# Reading a nanobody interface on a MerR regulator

The target is a MerR-family DNA-binding transcriptional regulator from Actinomycetes: MRIGELSAATGVSSRSLRYYEQQGLLRSRRTANGYREYEPDAVEQVAFIQDLFSAGLSSKVIRDSLPLAGHTRTEADCSALLTRVREVRDELARQELRLAQRRKTLDSYLAGEATPRGMLAASPRQAADSTAD

The starting binder is a 118-residue nanobody: EVQLVESGGGVVQPGGSLRLSCAASGFTISDYSMNWYRQAAGIERELIATISARGIIGYVDSVKGRFTISRDNSENTMYLQMNSLRAEDTGLYYCARRKRPLSPKFYWGQGTLVTVSS

The predicted pose of the binder on its target:
Amino acid sequence: MRIGELSAATGVSSRSLRYYEQQGLLRSRRTANGYREYEPDAVEQVAFIQDLFSAGLSSKVIRDSLPLAGHTRTEADCSALLTRVREVRDELARQELRLAQRRKTLDSYLAGEATPRGMLAASPRQAADSTAD
Amino acid sequence: EVQLVESGGGVVQPGGSLRLSCAASGFTISDYSMNWYRQAAGIERELIATISARGIIGYVDSVKGRFTISRDNSENTMYLQMNSLRAEDTGLYYCARRKRPLSPKFYWGQGTLVTVSS
């Protein structure tokens, strides 16, 4: 299929498809007339690349895990990519936990349950509380 | 267990039509990209049509405009409507699903034979 057909089918601009190819994420061949041509399963490859970008993977990470340019993917290539996807998923889970902890700290401060760490009670409002210590 | 069962093959005259079916079990067809391959005698299997999980469709140029891939998610079945059949369309037709995303390994059906002869 031609780049315009792939673009229409996937909803991905021809500029983005050329970028994917430039980055080694998508493979095409040239016809006798010099046009780019893609296999029918390029629709799956484009959708997968979009999903990885949406999940926060960079083109560099995807490219380093999926050496597509100039050769056929092996089972080892697919396993390496899935390992990298799992690593990114796990890092996101750790970030979620850290963000949840930060939110809990701010929630406690808003409820008046805690003084922010590293802050001394030097404000006029808190001078009376300091005499209790 | 993943299983794919093709049906609908037969003998047809040039210019005729056939509709192939691929009944899937062991997975939900709409969660995966599904493929039609064909194999003429003495040559490698050729990918001819793909429908992605999102419903995005691709065809090889030799079947574009003549063949239509579709699926019925309620029947867990993929179809290939083949119109304007030619002698060069003769071969064994397989439905296939990749074992994992982008894996070079597939689950294959047993295939269904299409013969286009006058």
């Amino acid at each position: 299929m031609r780049i315009g057909e792939l673009s229409a089918a996937t909803g991905v601009s021809s500029r983005s498809l050329r970028y994917y190819e430039q980055q080694g994420l998508l493979r095409s061949r040239r016809t006798a007339n010099g046009y780019r041509e893609y296999e029918p399963d390029a629709v799956e490859q484009v959708a997968f690349i979009q999903d990885l970008f949406s999940a926060g993977l960079s083109s560099k990470v995807i490219r380093d895990s999926l050496p597509l340019a100039g050769h056929t993917r092996t089972e080892a290539d697919c396993s390496a990519l899935l390992t990298r996807v799992r690593e990114v998923r796990d890092e996101l889970a750790r970030q979620e936990l850290r963000l949840a902890q930060r939110r809990k700290t701010l929630d406690s401060y808003l409820a008046g349950e805690a003084t922010p760490r590293g802050m001394l009670a030097a404000s006029p409002r808190q001078a009376a509380d300091s005499t209790a210590d | 267990e993943v299983q794919l069962v093709e049906s609908g093959g037969g003998v047809v005259q040039p210019g005729g039509s056939l509709r192939l079916s691929c009944a899937a079990s062991g997975f939900t067809i709409s969660d995966y990209s599904m493929n039609w391959y064909r194999q003429a005698a003495g040559i490698e299997r050729e990918l001819i049509a793909t429908i992605s999980a999102r419903g995005i469709i691709g065809y090889v140029d030799s079947v574009k405009g003549r063949f239509t891939i579709s699926r019925d998610n309620s029947e867990n079945t993929m179809y290939l409507q083949m119109n304007s059949l030619r002698a060069e369309d003769t071969g064994l037709y397989y439905c296939a699903r990749r074992k994992r995303p982008l894996s070079p390994k597939f689950y294959w059906g047993q295939g269904t034979l299409v013969t286009v002869s006058s």

The site is mostly helical. It combines the target's acidic D41, E44, D51 and E75 with its nonpolar P40, V43, F48, L81 and L82. The nanobody's CDR2 loop lies near target P40 and V43, while CDR3 reaches toward F48 and the stretch from R73 to L82. Numbering is sequential along each chain and follows no antibody scheme.

All structures and binding effects here are computed, and none has been tested experimentally. Each mutant is built on and compared with the reference, the best design so far.

## 1. What does T50F/P101W do?

Prediction: T50F/P101W is computed to be strongly unfavorable. In the reference, binder T50 rests against target P40, D41 and V43, while P101 only grazes target F48 and C78. The mutant cannot be placed reliably. Two large rings may crowd the interface, but their effects cannot be separated.

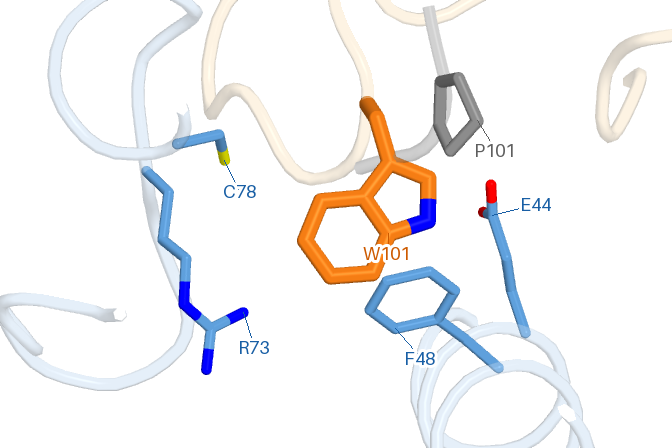
P101W beside target E44, F48, R73 and C78, with the old side chain gray, the new one orange and target residues blue. Dashes in these pictures mark polar contacts in a single prediction; only those that persist from model to model count as bonds in the text.

## 2. How does S103Y fare?

Prediction: S103Y is computed to be unfavorable. The CDR3 serine hydrogen-bonds to target E75, whereas the tyrosine's contacts are uncertain because no dependable pose emerges. Tyrosine also has a hydroxyl, but carries it on a ring that may be too large here.

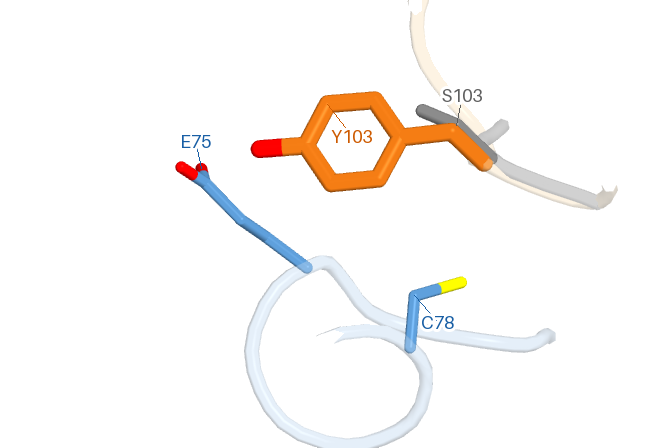
S103Y with target E75 and C78.

## 3. What follows from R54T?

Prediction: The computed effect of R54T is unfavorable. Binder R54 forms a salt bridge with target D51, which a short, neutral threonine cannot reproduce. That loss may contribute, though the mutant's placement is too uncertain to establish a cause.

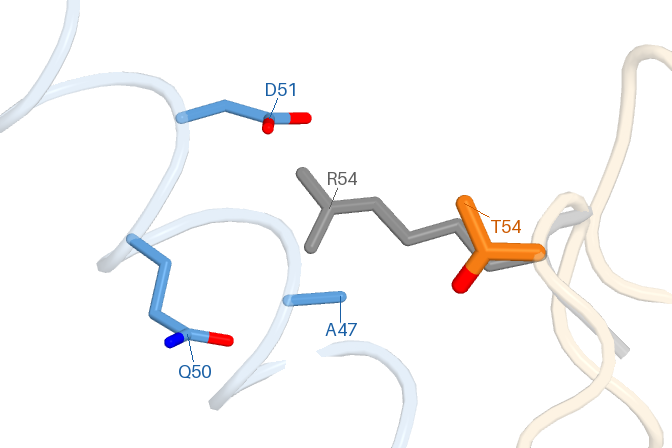
R54T laid onto the reference pose, with target A47, Q50 and D51.

## 4. Does P101I suit CDR3?

Prediction: P101I is computed to be favorable and becomes the reference. Where proline skimmed the surface, isoleucine packs against target E44, F48 and L82. Hydrogen bonds also appear from binder S33 to target E44 and from the binder's L102 backbone to target R73, although some packing elsewhere is lost. A medium-sized hydrophobic side chain plausibly covers nonpolar surface that proline left open.

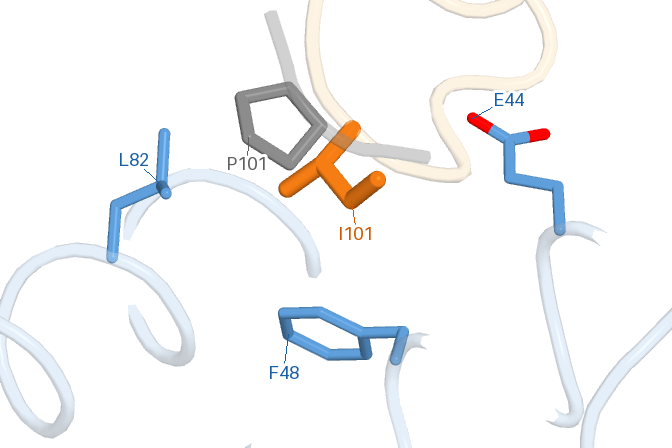
P101I with target E44, F48 and L82.

## 5. Does I56L make a difference?

Prediction: I56L is favorable in the computation and is carried forward alongside P101I. This CDR2 residue keeps its contact with target V43 and trades target A9 for T10. The two side chains are isomers, so the gain probably comes from shape: leucine branches farther from the backbone.

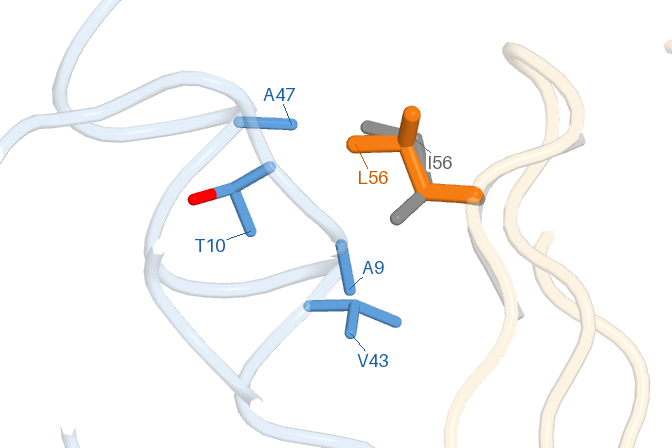
I56L with target A9, T10, V43 and A47.

## 6. What happens with S103G?

Prediction: S103G is computed to be about neutral, so the reference stays. Glycine gives up the hydrogen bond to target E75 and only brushes C78. Meanwhile, binder R54 gains contacts with target A47, and binder R100 with target C78. These may compensate, or the serine's bond may contribute little.

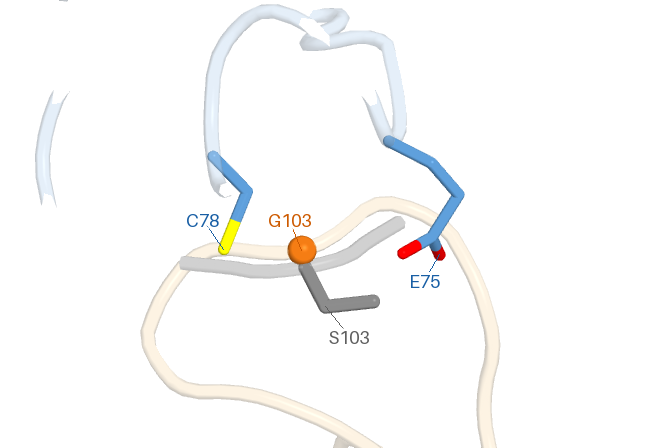
S103G with target E75 and C78.

## 7. How does R54F/I57S compare?

Prediction: R54F/I57S comes out as strongly unfavorable. Binder F54 lies against target D51, S54 and A55 and makes a backbone hydrogen bond to D51, but the salt bridge is gone. Binder position 57 remains peripheral. The whole pose shifts, and binder T50 exchanges contacts with target P40 and D41 for V43 and E44. New contacts need not add up to a better fit.

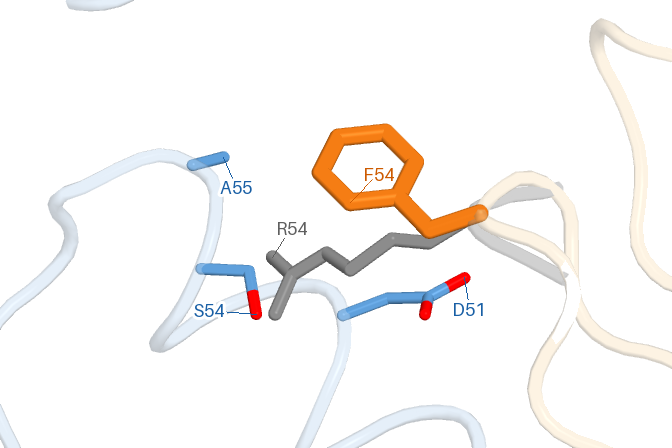
R54F with target D51, S54 and A55, the old binder laid onto the new pose.

## 8. What does I57L change?

Prediction: I57L is computed to be essentially neutral and is not retained. Both side chains make only glancing contact with target M1, A9 and V43, so their different branching probably has little to act on.

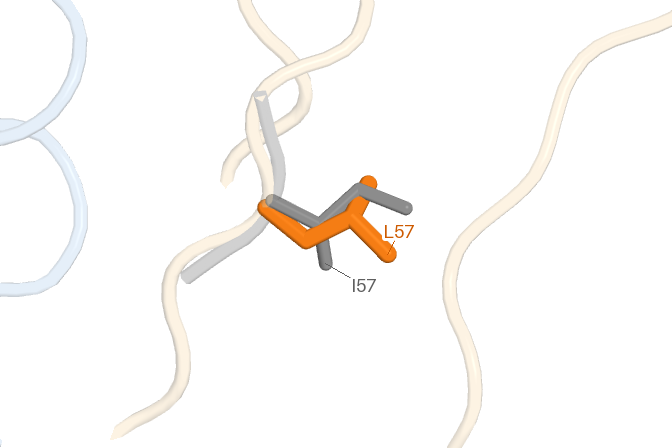
I57L, with no target residue close enough to be drawn.

## 9. What is the effect of S33V/L102F?

Prediction: Together, S33V/L102F are computed to be unfavorable. Binder F102 keeps leucine's contacts with target Q45, F48 and R73 and adds E44, L68 and L81. Binder V33 still touches target E44, but has no hydroxyl for hydrogen bonding, and binder T50 loses its hold on target D41. The polar losses may outweigh the added packing, though this pair alone cannot assign responsibility.

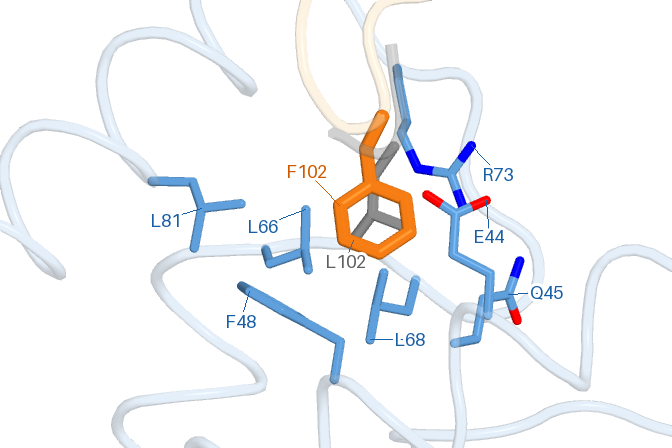
L102F with target E44, Q45, F48, L66, L68, R73 and L81.

## 10. Where does R54N/Y59M land?

Prediction: R54N/Y59M is roughly neutral by computation, leaving the reference unchanged. Binder N54 loses the salt bridge to target D51 and scarcely reaches A47, while binder position 59 stays at the fringe of target M1 and P40. New packing of binder T50 on target V43 and binder R100 on target L82 may offset the loss. The bridge appears dispensable in this setting.

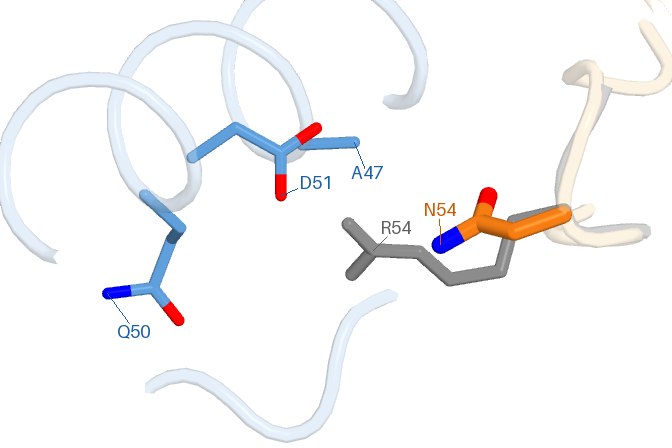
R54N with target A47, Q50 and D51.

## 11. What about R54F/Y59W?

Prediction: R54F/Y59W is computed to be highly unfavorable. It removes the arginine that pairs with target D51 and enlarges a residue that hardly meets the target. No trustworthy pose results. Both mutants containing F54 fare badly, which casts suspicion on that ring, although neither tests it alone.

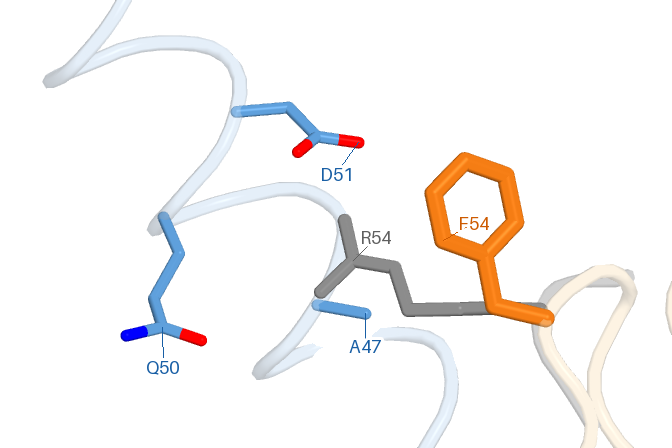
R54F laid onto the reference pose, with target A47, Q50 and D51.

## 12. How does CDR2 respond to G58F?

Prediction: For G58F, the computed effect is strongly unfavorable. The glycine lightly touches target M1, P40 and V43, and the mutant has no reliable placement. There may be no room for a ring, or the binder's backbone may need glycine's flexibility.

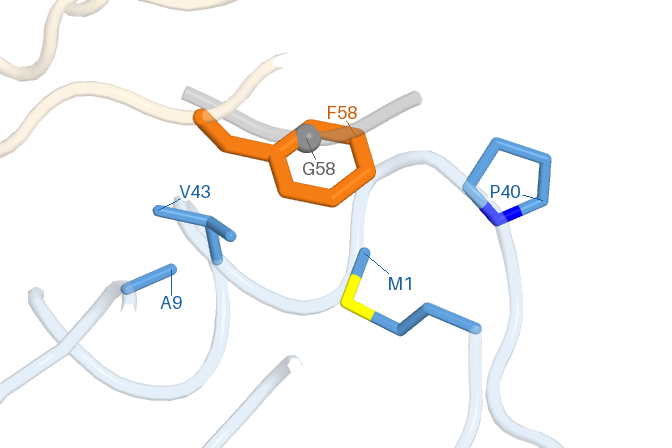
G58F with target M1, A9, P40 and V43.

## 13. Does Y59F matter?

Prediction: Y59F is computed to make little difference, and tyrosine stays. With or without its hydroxyl, the ring only skirts target M1 and P40, suggesting that this group adds little to the interface.

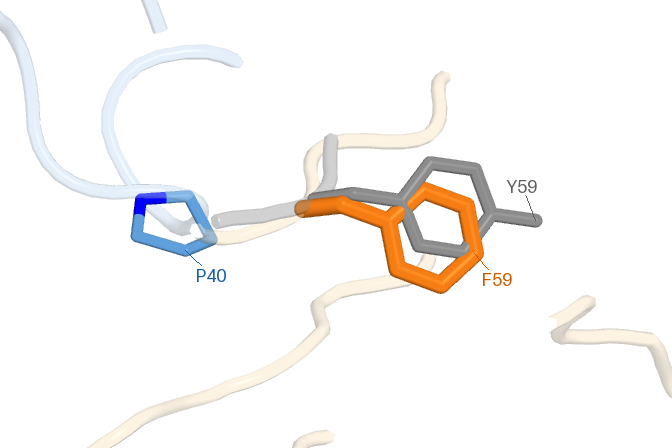
Y59F with target P40.

## 14. What comes of L56V?

Prediction: L56V is computed to be unfavorable. Valine touches target A9 and V43, as isoleucine did, in place of leucine's T10 and V43. Binder T50 also loses its hydrogen bond to the backbone of target D41. Valine and isoleucine both branch next to the backbone and both trail leucine, supporting a preference based on shape.

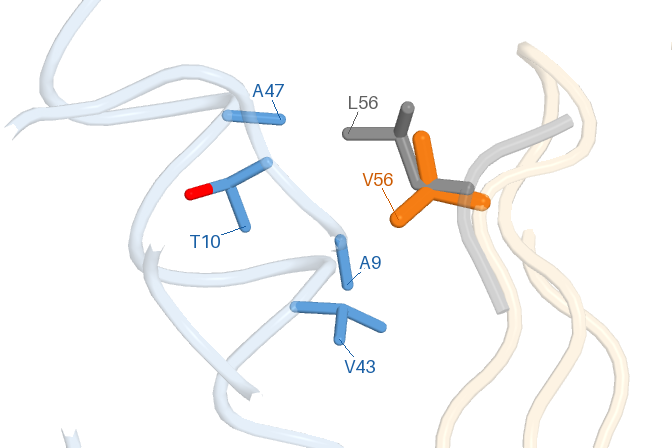
L56V with target A9, T10, V43 and A47.

## 15. How does S52T/L102F fare?

Prediction: S52T/L102F is computed to be favorable and becomes the reference. Threonine keeps serine's hydroxyl and adds a methyl group, extending its packing from target E44 to V43. Binder F102 retains target Q45, F48 and R73 and also reaches E44 and L81, though binder S33 and I101 lose packing on that glutamate. L102F had the opposite outcome alongside S33V, so its partner seems to matter, but neither substitution here can be credited alone.

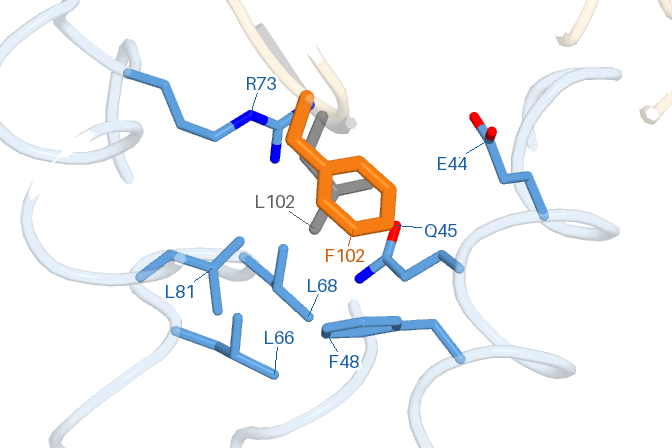
L102F amid target E44, Q45, F48, L66, L68, R73 and L81.

## 16. What does R98D do?

Prediction: R98D is computed to be strongly unfavorable. Binder R98 forms a salt bridge with target D41, despite lying near the positive R73. Aspartate instead puts a negative charge beside target D41 and E44, where repulsion is likely. Binder R100 also loses its salt bridge to target E75 and its hydrogen bond to S79.

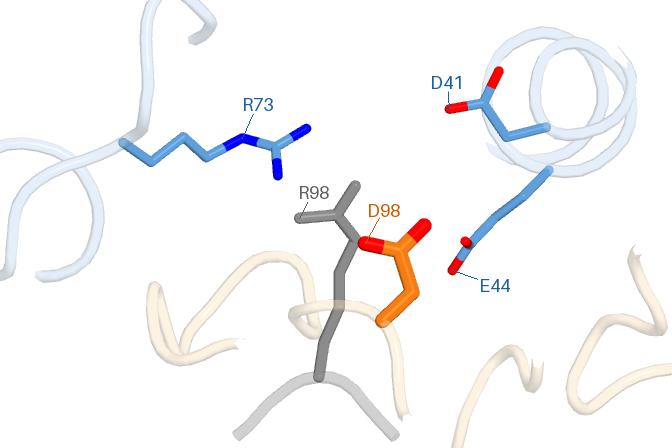
R98D with target D41, E44 and R73.

## What this target wants from a binder

The best design of the series carries S52T/I56L/P101I/L102F: EVQLVESGGGVVQPGGSLRLSCAASGFTISDYSMNWYRQAAGIERELIATITARGLIGYVDSVKGRFTISRDNSENTMYLQMNSLRAEDTGLYYCARRKRIFSPKFYWGQGTLVTVSS

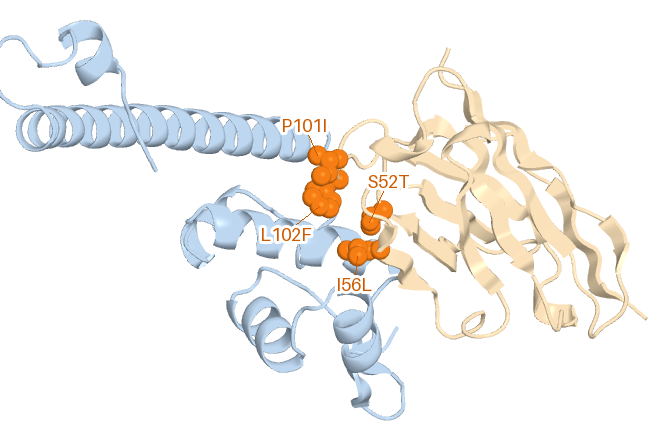
The whole final complex, with the target pale blue, the binder pale orange and side chains that differ from the start as orange spheres.

This design is computed to be far more favorable than the start, with moderate confidence in its modeled interface.

In CDR3, the predictions favor hydrophobic packing flanked by positive charge. Binder I101 covers target F48 and L82, while F102, favored together with T52, spans target F48, R73 and L81. Binder R98 and R100 pair with target D41 and E75, respectively.

Around CDR1 and CDR2, they favor leucine at binder position 56, against target V43. The best design also keeps small hydroxyl-bearing residues: T50 against target P40 and D41, and S33 and T52 at target E44. Binder R54 bridges to target D51, although asparagine is tolerated alongside Y59M. Conservative substitutions at binder positions 57 and 59 change little.

The predictions argue against a negative charge at binder position 98, valine at 56, threonine at 54 and bulky rings at 58 or 103. Aromatic residues at 50, 54 and 101 also warrant caution, though that evidence comes only from paired substitutions.